User: The target is a bacterial protein containing a polymerase beta nucleotidyltransferase domain, and the binder is an antibody Fv.

Target sequence: MPKFDHASVWAQILQDEPQLEFAVLVGSRAKGNARADSDWDIALQWFPNLDLLAVLAATETLRRKLALALHVSVDAIDLIELRRANLAMRASVAEEGIPLAGADSLAWAHFLRRTWRDLEDFYWDRQHAA

Starting design: VH: EVQLVQSGAEVKKPGSSVKVSCKASGGTFSSHVISWVRQAPGQGLEWMGGIIPVLDMINYAQKFQGRVTITADESTSTAYMELSSLRSEDTAVYYCARRSPNGRTVPIWGQGTLVTVSS VL: NFMLTQPHSVSESPGKTVTISCTRSSGDILGLFVYWYQQRPGSAPTTVIYRFNRRPSGVPDRFSGSIDSSSNSASLTISGLKTEDEADYYCQSGVSGYYAGVFGGGTKLTVL

In silico complex, binder last:
């Protein structure tokens, strides 16, 4: 796992999460136009062997840890599970996301390549629909 | 359309410090990786460190740990690299480069800043 | 940590094709994006390939990038060589500790 010489405590929580393949900051905070009260939008992908209940429990635990570290309500933390995300959400992550954990992982590289391939297919189909 | 403009060449004595600036114009700065890379005469490219300004997330190459400080000022879209305890082997062209952390955008390079360290 | 190894130099005649390799010492070559930079004498580097095989706008289509997983390497291929292609070429695997870049040692391309 890559180590930052300087990083926020909340980012370290994501890097220390043992069953997370990767996590990506998205939304206004990734674009640099957030307000003080803007949500923290974090897209993430868990290892594929976790069942749904394990994913939900890990996600809620992570939400509480992040809210504590960021000094915000849990309602201000928006965690987006990428295995179930639509193409529009995946596109937002691929185009504007800042990877916080797992940036050097094969899972992240494959996610990006698959998403860009699907976007090329999507735009081609719309352009050439008969 | 995106440009990185660096501060001018400097001549320094051994033991002193140098601070090089890198101003971005025409594009996003805060959410990109701003890297510092140097090239000694006749040598290859050597990564020194990088920053993501919006998160103040910083990494340094182990070789420069303790001597290099990288900062950014989002209000002026300017990154800085300061190298202390200069030696003659620090004579090099120092580049900044900008790339997206997710590989989406084309990396761009500043014009380079020659730093000469001589007694 | 890992290293990227490039040949020190390659040469070929105008009109021919050259391939410059970039071999990763440990970890999968696909695990991080690979970038290729061209540097002419006295100039700053410029990007000729990003994300393994993509060309920036303005880069001629005779430049291409590829991956060979069996040798754990990336390659830059320049077809239809021109004398203006004479330069140093560097690969970079960007994002291992994604504020950190690993550069190959560079390859001097001589044309003719």
């Amino acid at each position: 796992m890559p180590k930052f010489d300087h990083a926020s405590v909340w980012a370290q929580i994501l890097q220390d999460e043992p069953q997370l393949e990767f996590a990506v900051l998205v939304g206004s905070r990734a674009k640099g136009n957030a307000r003080a009260d803007s949500d923290w939008d974090i897209a993430l992908q868990w290892f594929p062997n976790l069942d749904l209940l394990a994913v939900l429990a890990a996600t809620e635990t992570l939400r509480r840890k992040l809210a504590l570290a960021l000094h915000v309500s849990v309602d201000a933390i928006d965690l987006i599970e990428l295995r179930r995300a639509n193409l529009a959400m995946r596109a937002s992550v691929a185009e504007e996301g800042i990877p916080l954990a797992g940036a050097d992982s094969l899972a992240w590289a494959h996610f990006l390549r698959r998403t860009w391939r699907d976007l090329e297919d999507f735009y081609w189909d719309r352009q050439h629909a008969a | 359309e995106v440009q990185l403009v660096q501060s001018g060449a400097e001549v320094k004595k051994p033991g002193s410090s140098v601070k090089v600036s890198c101003k971005a114009s025409g594009g996003t700065f805060s959410s990109h990786v701003i890297s510092w890379v140097r090239q000694a005469p006749g040598q290859g490219l050597e990564w020194m460190g990088g920053i993501i300004p919006v998160l103040d997330m910083i990494n340094y190459a182990q070789k420069f740990q303790g001597r290099v400080t990288i900062t950014a000022d989002e209000s002026t879209s300017t990154a800085y690299m300061e190298l202390s305890s200069l030696r003659s082997e620090d004579t090099a062209v120092y580049y900044c480069a900008r790339r997206s952390p997710n590989g989406r955008t084309v990396p761009i390079w500043g014009q380079g800043t020659l730093v000469t360290v001589s007694s | 940590n890992f290293m990227l190894t490039q040949p020190h130099s390659v040469s070929e005649s105008p009109g021919k094709t050259v391939t410059i390799s970039c071999t990763r010492s440990s970890g999968d070559i696909l695990g991080l994006f690979v970038y290729w930079y061209q540097q002419r004498p006295g100039s700053a580097p410029t990007t000729v390939i990003y994300r393994f095989n993509r060309r920036p706008s303005g880069v001629p289509d005779r430049f291409s990038g590829s991956i060979d997983s069996s040798s754990n390497s990336a390659s830059l291929t320049i077809s239809g060589l021109k004398t203006e292609d004479e330069a140093d070429y560097y690969c970079q695997s960007g994002v291992s500790g994604y504020y950190a870049g690993v550069f190959g040692g560079g390859t001097k391309l001589t044309v003719l």

Where does the antibody sit?

Model: The modelled site combines the target's N-terminal segment with a strand around I98 and the helices carrying E95 and W116. All structures and binding effects here are computational predictions, with no experimental measurements behind them.

Numbering is sequential along each chain. Antibody residues are marked HC for the heavy chain or LC for the light chain, and unmarked residues belong to the target. Each variant is compared with the reference, meaning the best design so far.

User: What does LC L32M do in CDR-L1?

Model: It ranks lower than the starting design. The leucine rests against target D104, while the methionine variant has no reliable pose. A more flexible side chain may fit less well, but no new contacts are available to confirm that.

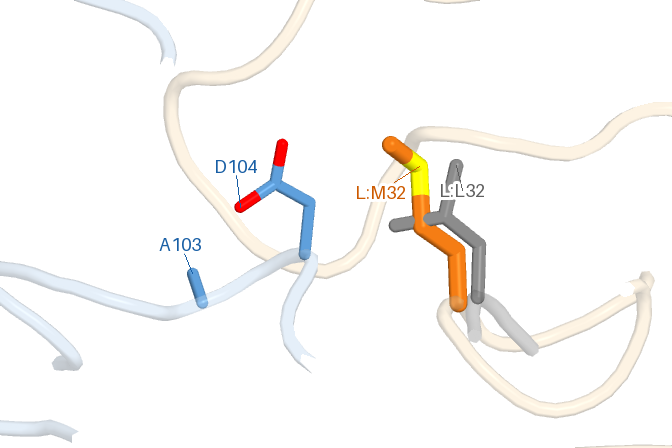
LC L32M is shown with the old side chain in gray, the new one in orange, and target A103 and D104 in blue. Here and below, any dashes link polar atoms that lie close in one sampled model; only those that persist from model to model count as bonds in the text.

User: And LC R51Y in CDR-L2?

Model: This replacement is predicted to be severely damaging. Arginine lies against target W116, and the tyrosine variant cannot be placed with confidence. Arginine's flat, charged tip suits a tryptophan ring, a pairing that a stiffer, neutral tyrosine may fail to reproduce.

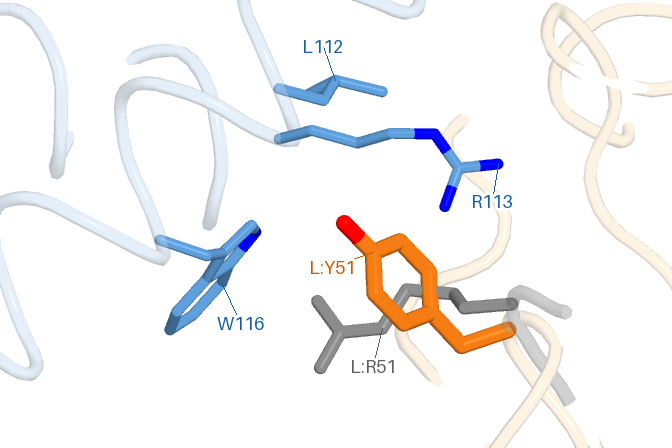
LC R51Y appears beside target L112, R113 and W116.

User: How does HC N102D in CDR-H3 fare?

Model: It ranks far lower. Asparagine hydrogen-bonds to the target backbone at A94 and G97, whereas aspartate yields no dependable pose. The shapes are similar, but aspartate lacks the amide donor and brings a negative charge, probably a poor match for backbone carbonyls.

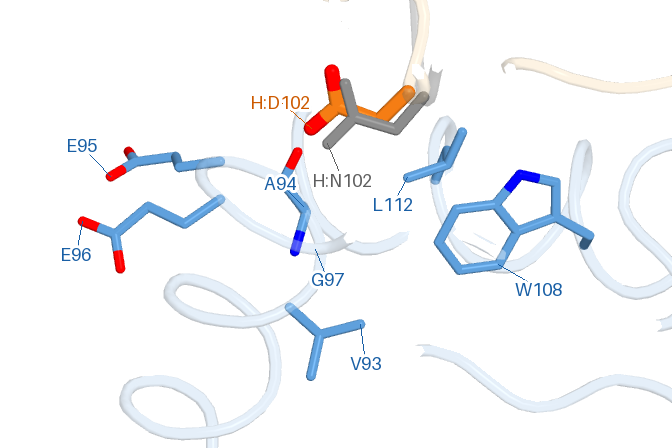
HC N102D is laid onto the earlier pose, with target V93 through G97, W108 and L112.

User: What about LC L32F?

Model: It underperforms badly in silico. Leucine's contact with target D104 gives way to an uncertain pose. As methionine also ranks lower, this position may prefer leucine's compact, branched shape, with a bulky ring the harder to accommodate.

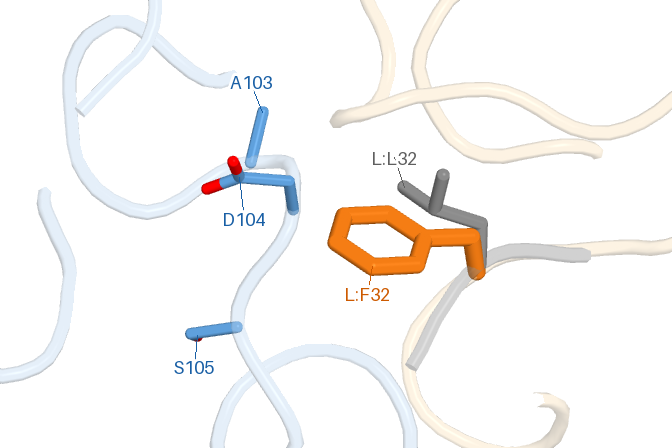
LC L32F is overlaid on the earlier pose near target A103, D104 and S105.

User: What happens with HC P101F in CDR-H3?

Model: The variant ranks much lower. Proline sits against I98 and P99 on the target's strand, and no trustworthy arrangement emerges for phenylalanine. The replacement adds bulk and frees the backbone, either of which could disturb the loop that also carries HC N102.

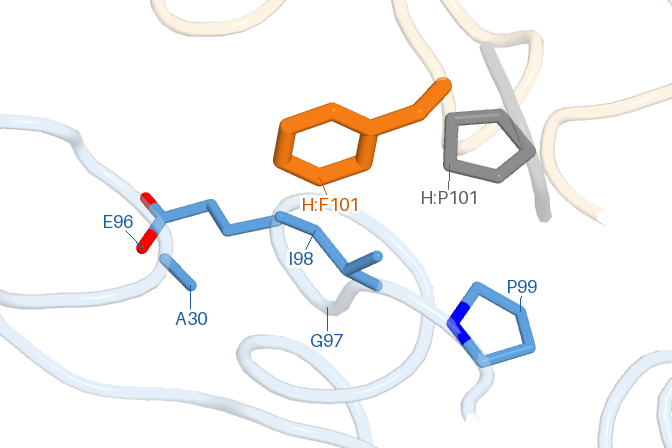
HC P101F is drawn with target A30 and E96 through P99.

User: And HC M57I in CDR-H2?

Model: It is predicted to be highly damaging, so the starting design remains the reference. Methionine nestles among target F4, A7 and L100, while the isoleucine variant's placement is unresolved. Hydrophobicity alone seems insufficient, and this patch may need the reach of an unbranched side chain.

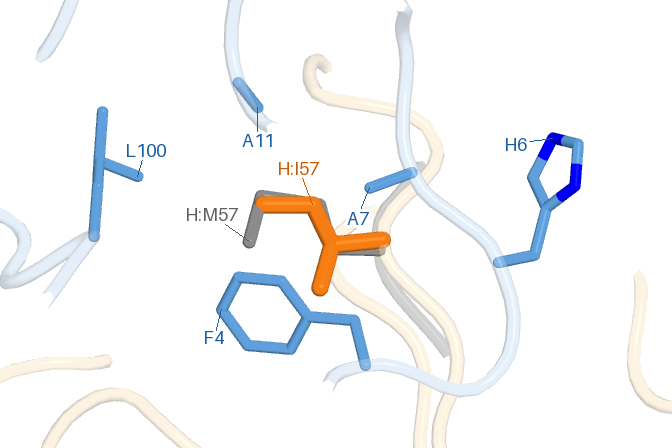
HC M57I is shown among target F4, H6, A7, A11 and L100.

User: What does LC G31A do in CDR-L1?

Model: It ranks higher and becomes the reference. Glycine only grazes target D104, S105, L106 and A109, whereas alanine settles against L106. Elsewhere, HC S31 gains contact with target K31, and LC Y98 and LC Y99 with target P2. The added methyl plausibly fills a small hydrophobic gap and may also steady the loop.

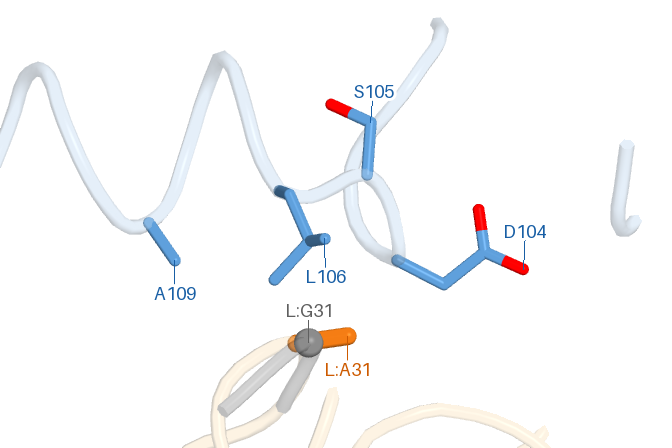
LC G31A appears with target D104, S105, L106 and A109.

User: How about HC S31N in CDR-H1?

Model: This variant outperforms the reference in silico, so the replacement is carried forward alongside LC G31A. Serine rests against target K31, while asparagine only brushes A30, K31 and I98. These contacts do not explain the improvement.

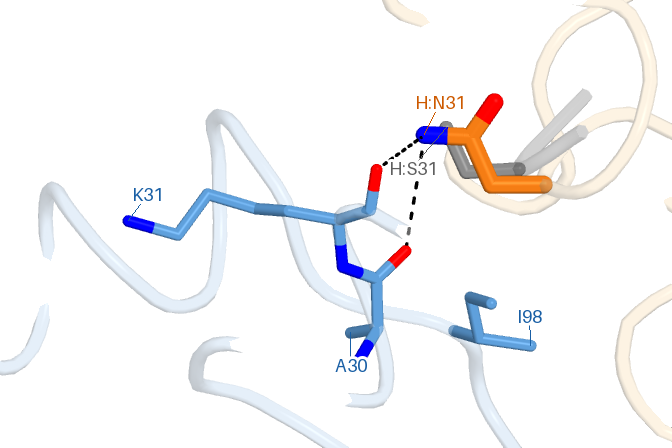
HC S31N is drawn near target A30, K31 and I98.

User: What is the outcome for HC M57A?

Model: It ranks lower. In the reference, methionine touches target F4, A7, A11 and L100, of which alanine keeps only F4. HC L55 trades target L25 for L100 and gains a backbone hydrogen bond to S8, and HC N59 gains a bond to the K3 backbone. LC A31 also loses target L106. The rearrangement apparently fails to compensate for an underfilled hydrophobic patch.

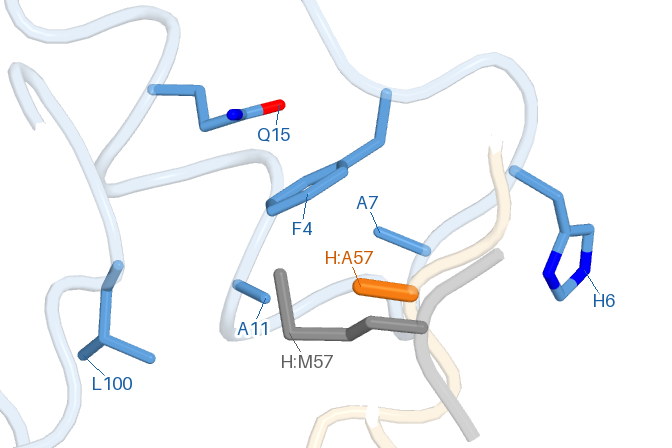
HC M57A is shown with target F4, H6, A7, A11, Q15 and L100.

User: And HC M57Y?

Model: Tyrosine underperforms by a wide margin in silico. Methionine's nonpolar contacts are exchanged for a hydrogen bond to target Q15, and the pose shifts. Taken with isoleucine and alanine, this suggests that the patch suits a side chain that is long, slim and flexible.

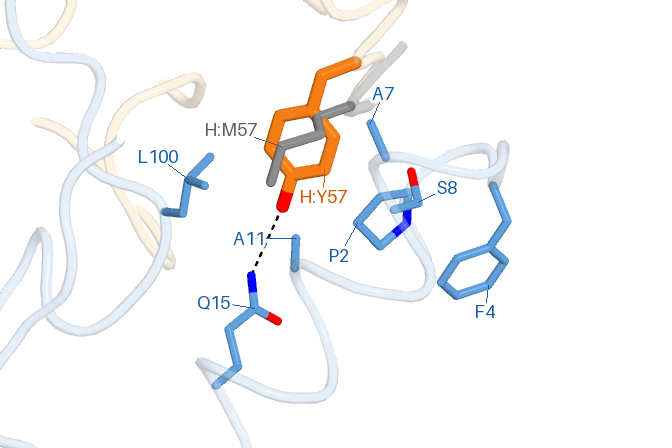
HC M57Y appears with target residues including F4, A7, A11, Q15 and L100.

User: How does HC N59E in CDR-H2 compare?

Model: It is predicted to be damaging. In the reference, asparagine contacts target F4 and hydrogen-bonds to the D5 backbone. Glutamate makes no lasting contact, although HC V54 picks up target G32. Losing the amide donor and placing a negative charge near D5 could both contribute.

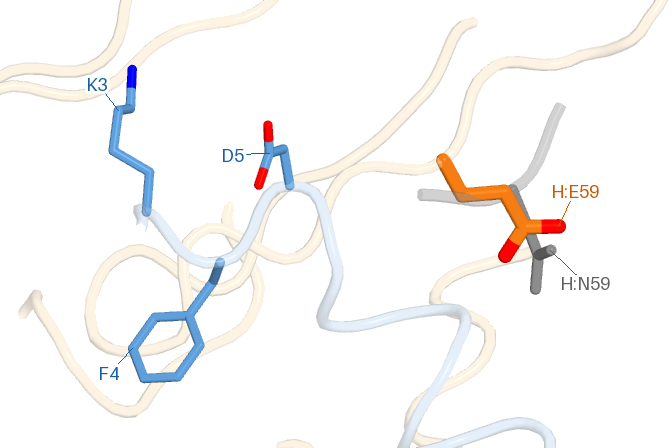
HC N59E is drawn beside target K3, F4 and D5.

User: What about LC F33L in CDR-L1?

Model: The replacement is predicted to be advantageous and joins the reference. Phenylalanine touches target L112 and W116, while leucine keeps only W116, so added contact does not account for the gain. A smaller hydrophobic side chain may simply sit more comfortably against this helix.

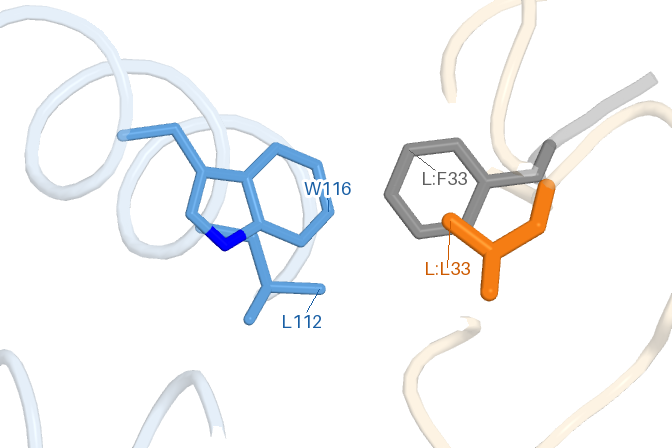
LC F33L is shown with target L112 and W116.

User: And LC L33G at the same position?

Model: It ranks far lower, and leucine stays. The contact with target W116 disappears, and glycine holds on to nothing in its place. Smaller is therefore not always better here: the position seems to need enough nonpolar bulk to reach the helix, and glycine may also loosen the loop.

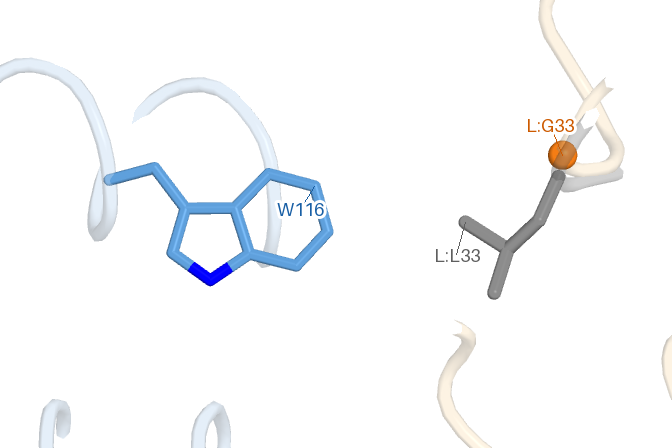
LC L33G appears next to target W116.

User: What does LC Y99K do in CDR-L3?

Model: It underperforms in silico. Tyrosine has no persistent target contact in the current reference, and lysine forms a salt bridge with target D104. However, HC M57 loses target F4, and HC I58 loses its backbone hydrogen bonds with D5 and H6. Those losses along the N-terminal segment probably outweigh the new charge pair.

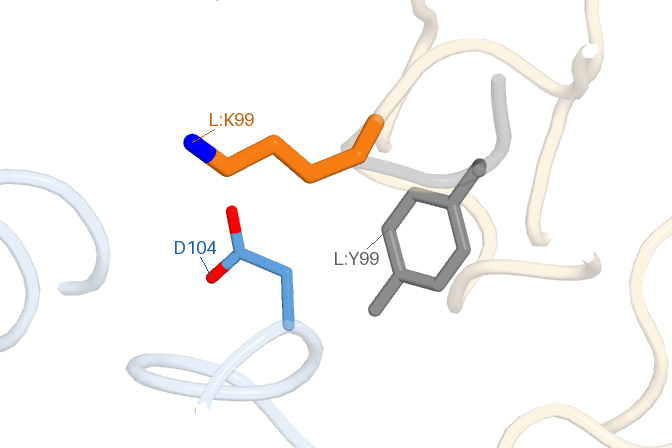
LC Y99K is shown near target D104, with the old binder laid onto the new pose.

User: How does HC R104Y in CDR-H3 fare?

Model: It ranks higher and is kept. Arginine lies against target E95 and hydrogen-bonds to its backbone. Tyrosine also touches and hydrogen-bonds to E95, and reaches W116 as well. Meanwhile, the LC L30 backbone bonds to target R113, LC L33 meets L112 and LC F52 meets W116, while LC L32 loses D104. A ring with a polar tip may suit this spot by spanning the acidic and aromatic residues, helping the light chain settle against the helix.

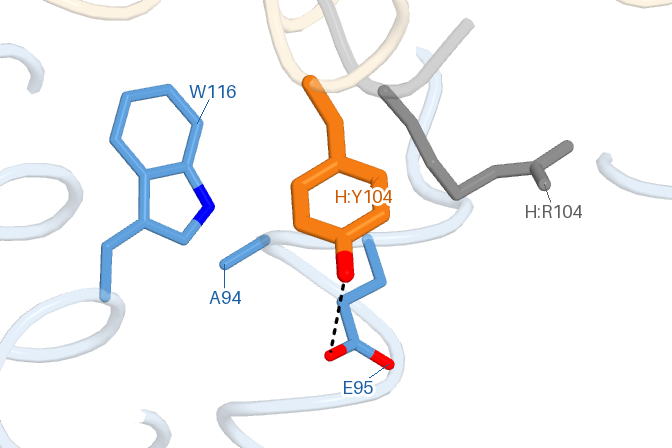
HC R104Y is drawn with target A94, E95 and W116.

User: Which design is best overall?

Model: The one combining HC S31N/R104Y with LC G31A/F33L. It ranks far higher than the start, and its interface is predicted with confidence. In this model, HC N31 hydrogen-bonds to the target backbone at A30 and K31, bonds not seen when that replacement first appears.

Final design: VH: EVQLVQSGAEVKKPGSSVKVSCKASGGTFSNHVISWVRQAPGQGLEWMGGIIPVLDMINYAQKFQGRVTITADESTSTAYMELSSLRSEDTAVYYCARRSPNGYTVPIWGQGTLVTVSS VL: NFMLTQPHSVSESPGKTVTISCTRSSGDILALLVYWYQQRPGSAPTTVIYRFNRRPSGVPDRFSGSIDSSSNSASLTISGLKTEDEADYYCQSGVSGYYAGVFGGGTKLTVL

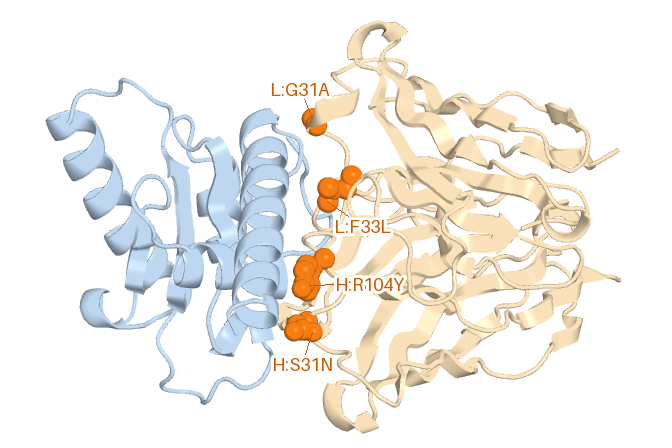
The whole final complex is shown with the target in pale blue, the binder in pale orange, and side chains that differ from the start as orange spheres.

User: What does this target want from a binder?

Model: At the target's N-terminal segment, the predictions favor a flexible methionine at HC 57 against F4, A7 and L100, an amide at HC 59, and intact backbone pairing of HC I58 with D5 and H6. Around target I98, they favor nonpolar contact from HC I52, HC L55 and HC P101, with asparagines at HC 31 and HC 102 bonding to nearby target backbone.

From target L106 to E120, they favor a small methyl at LC 31 and a medium hydrophobic side chain at LC 33, with leucine retained at LC 32. Target W116 is a hub, surrounded by LC L33, LC R51, LC F52 and HC Y104, while LC R54 pairs with E120.

The predictions argue against acids in place of the amides at HC 59 and HC 102, and against the aromatic rings tried at HC 57, HC 101, LC 32 and LC 51. They also disfavor shortening or branching HC M57, removing the side chain at LC 33, and gaining a salt bridge at the expense of backbone pairing elsewhere.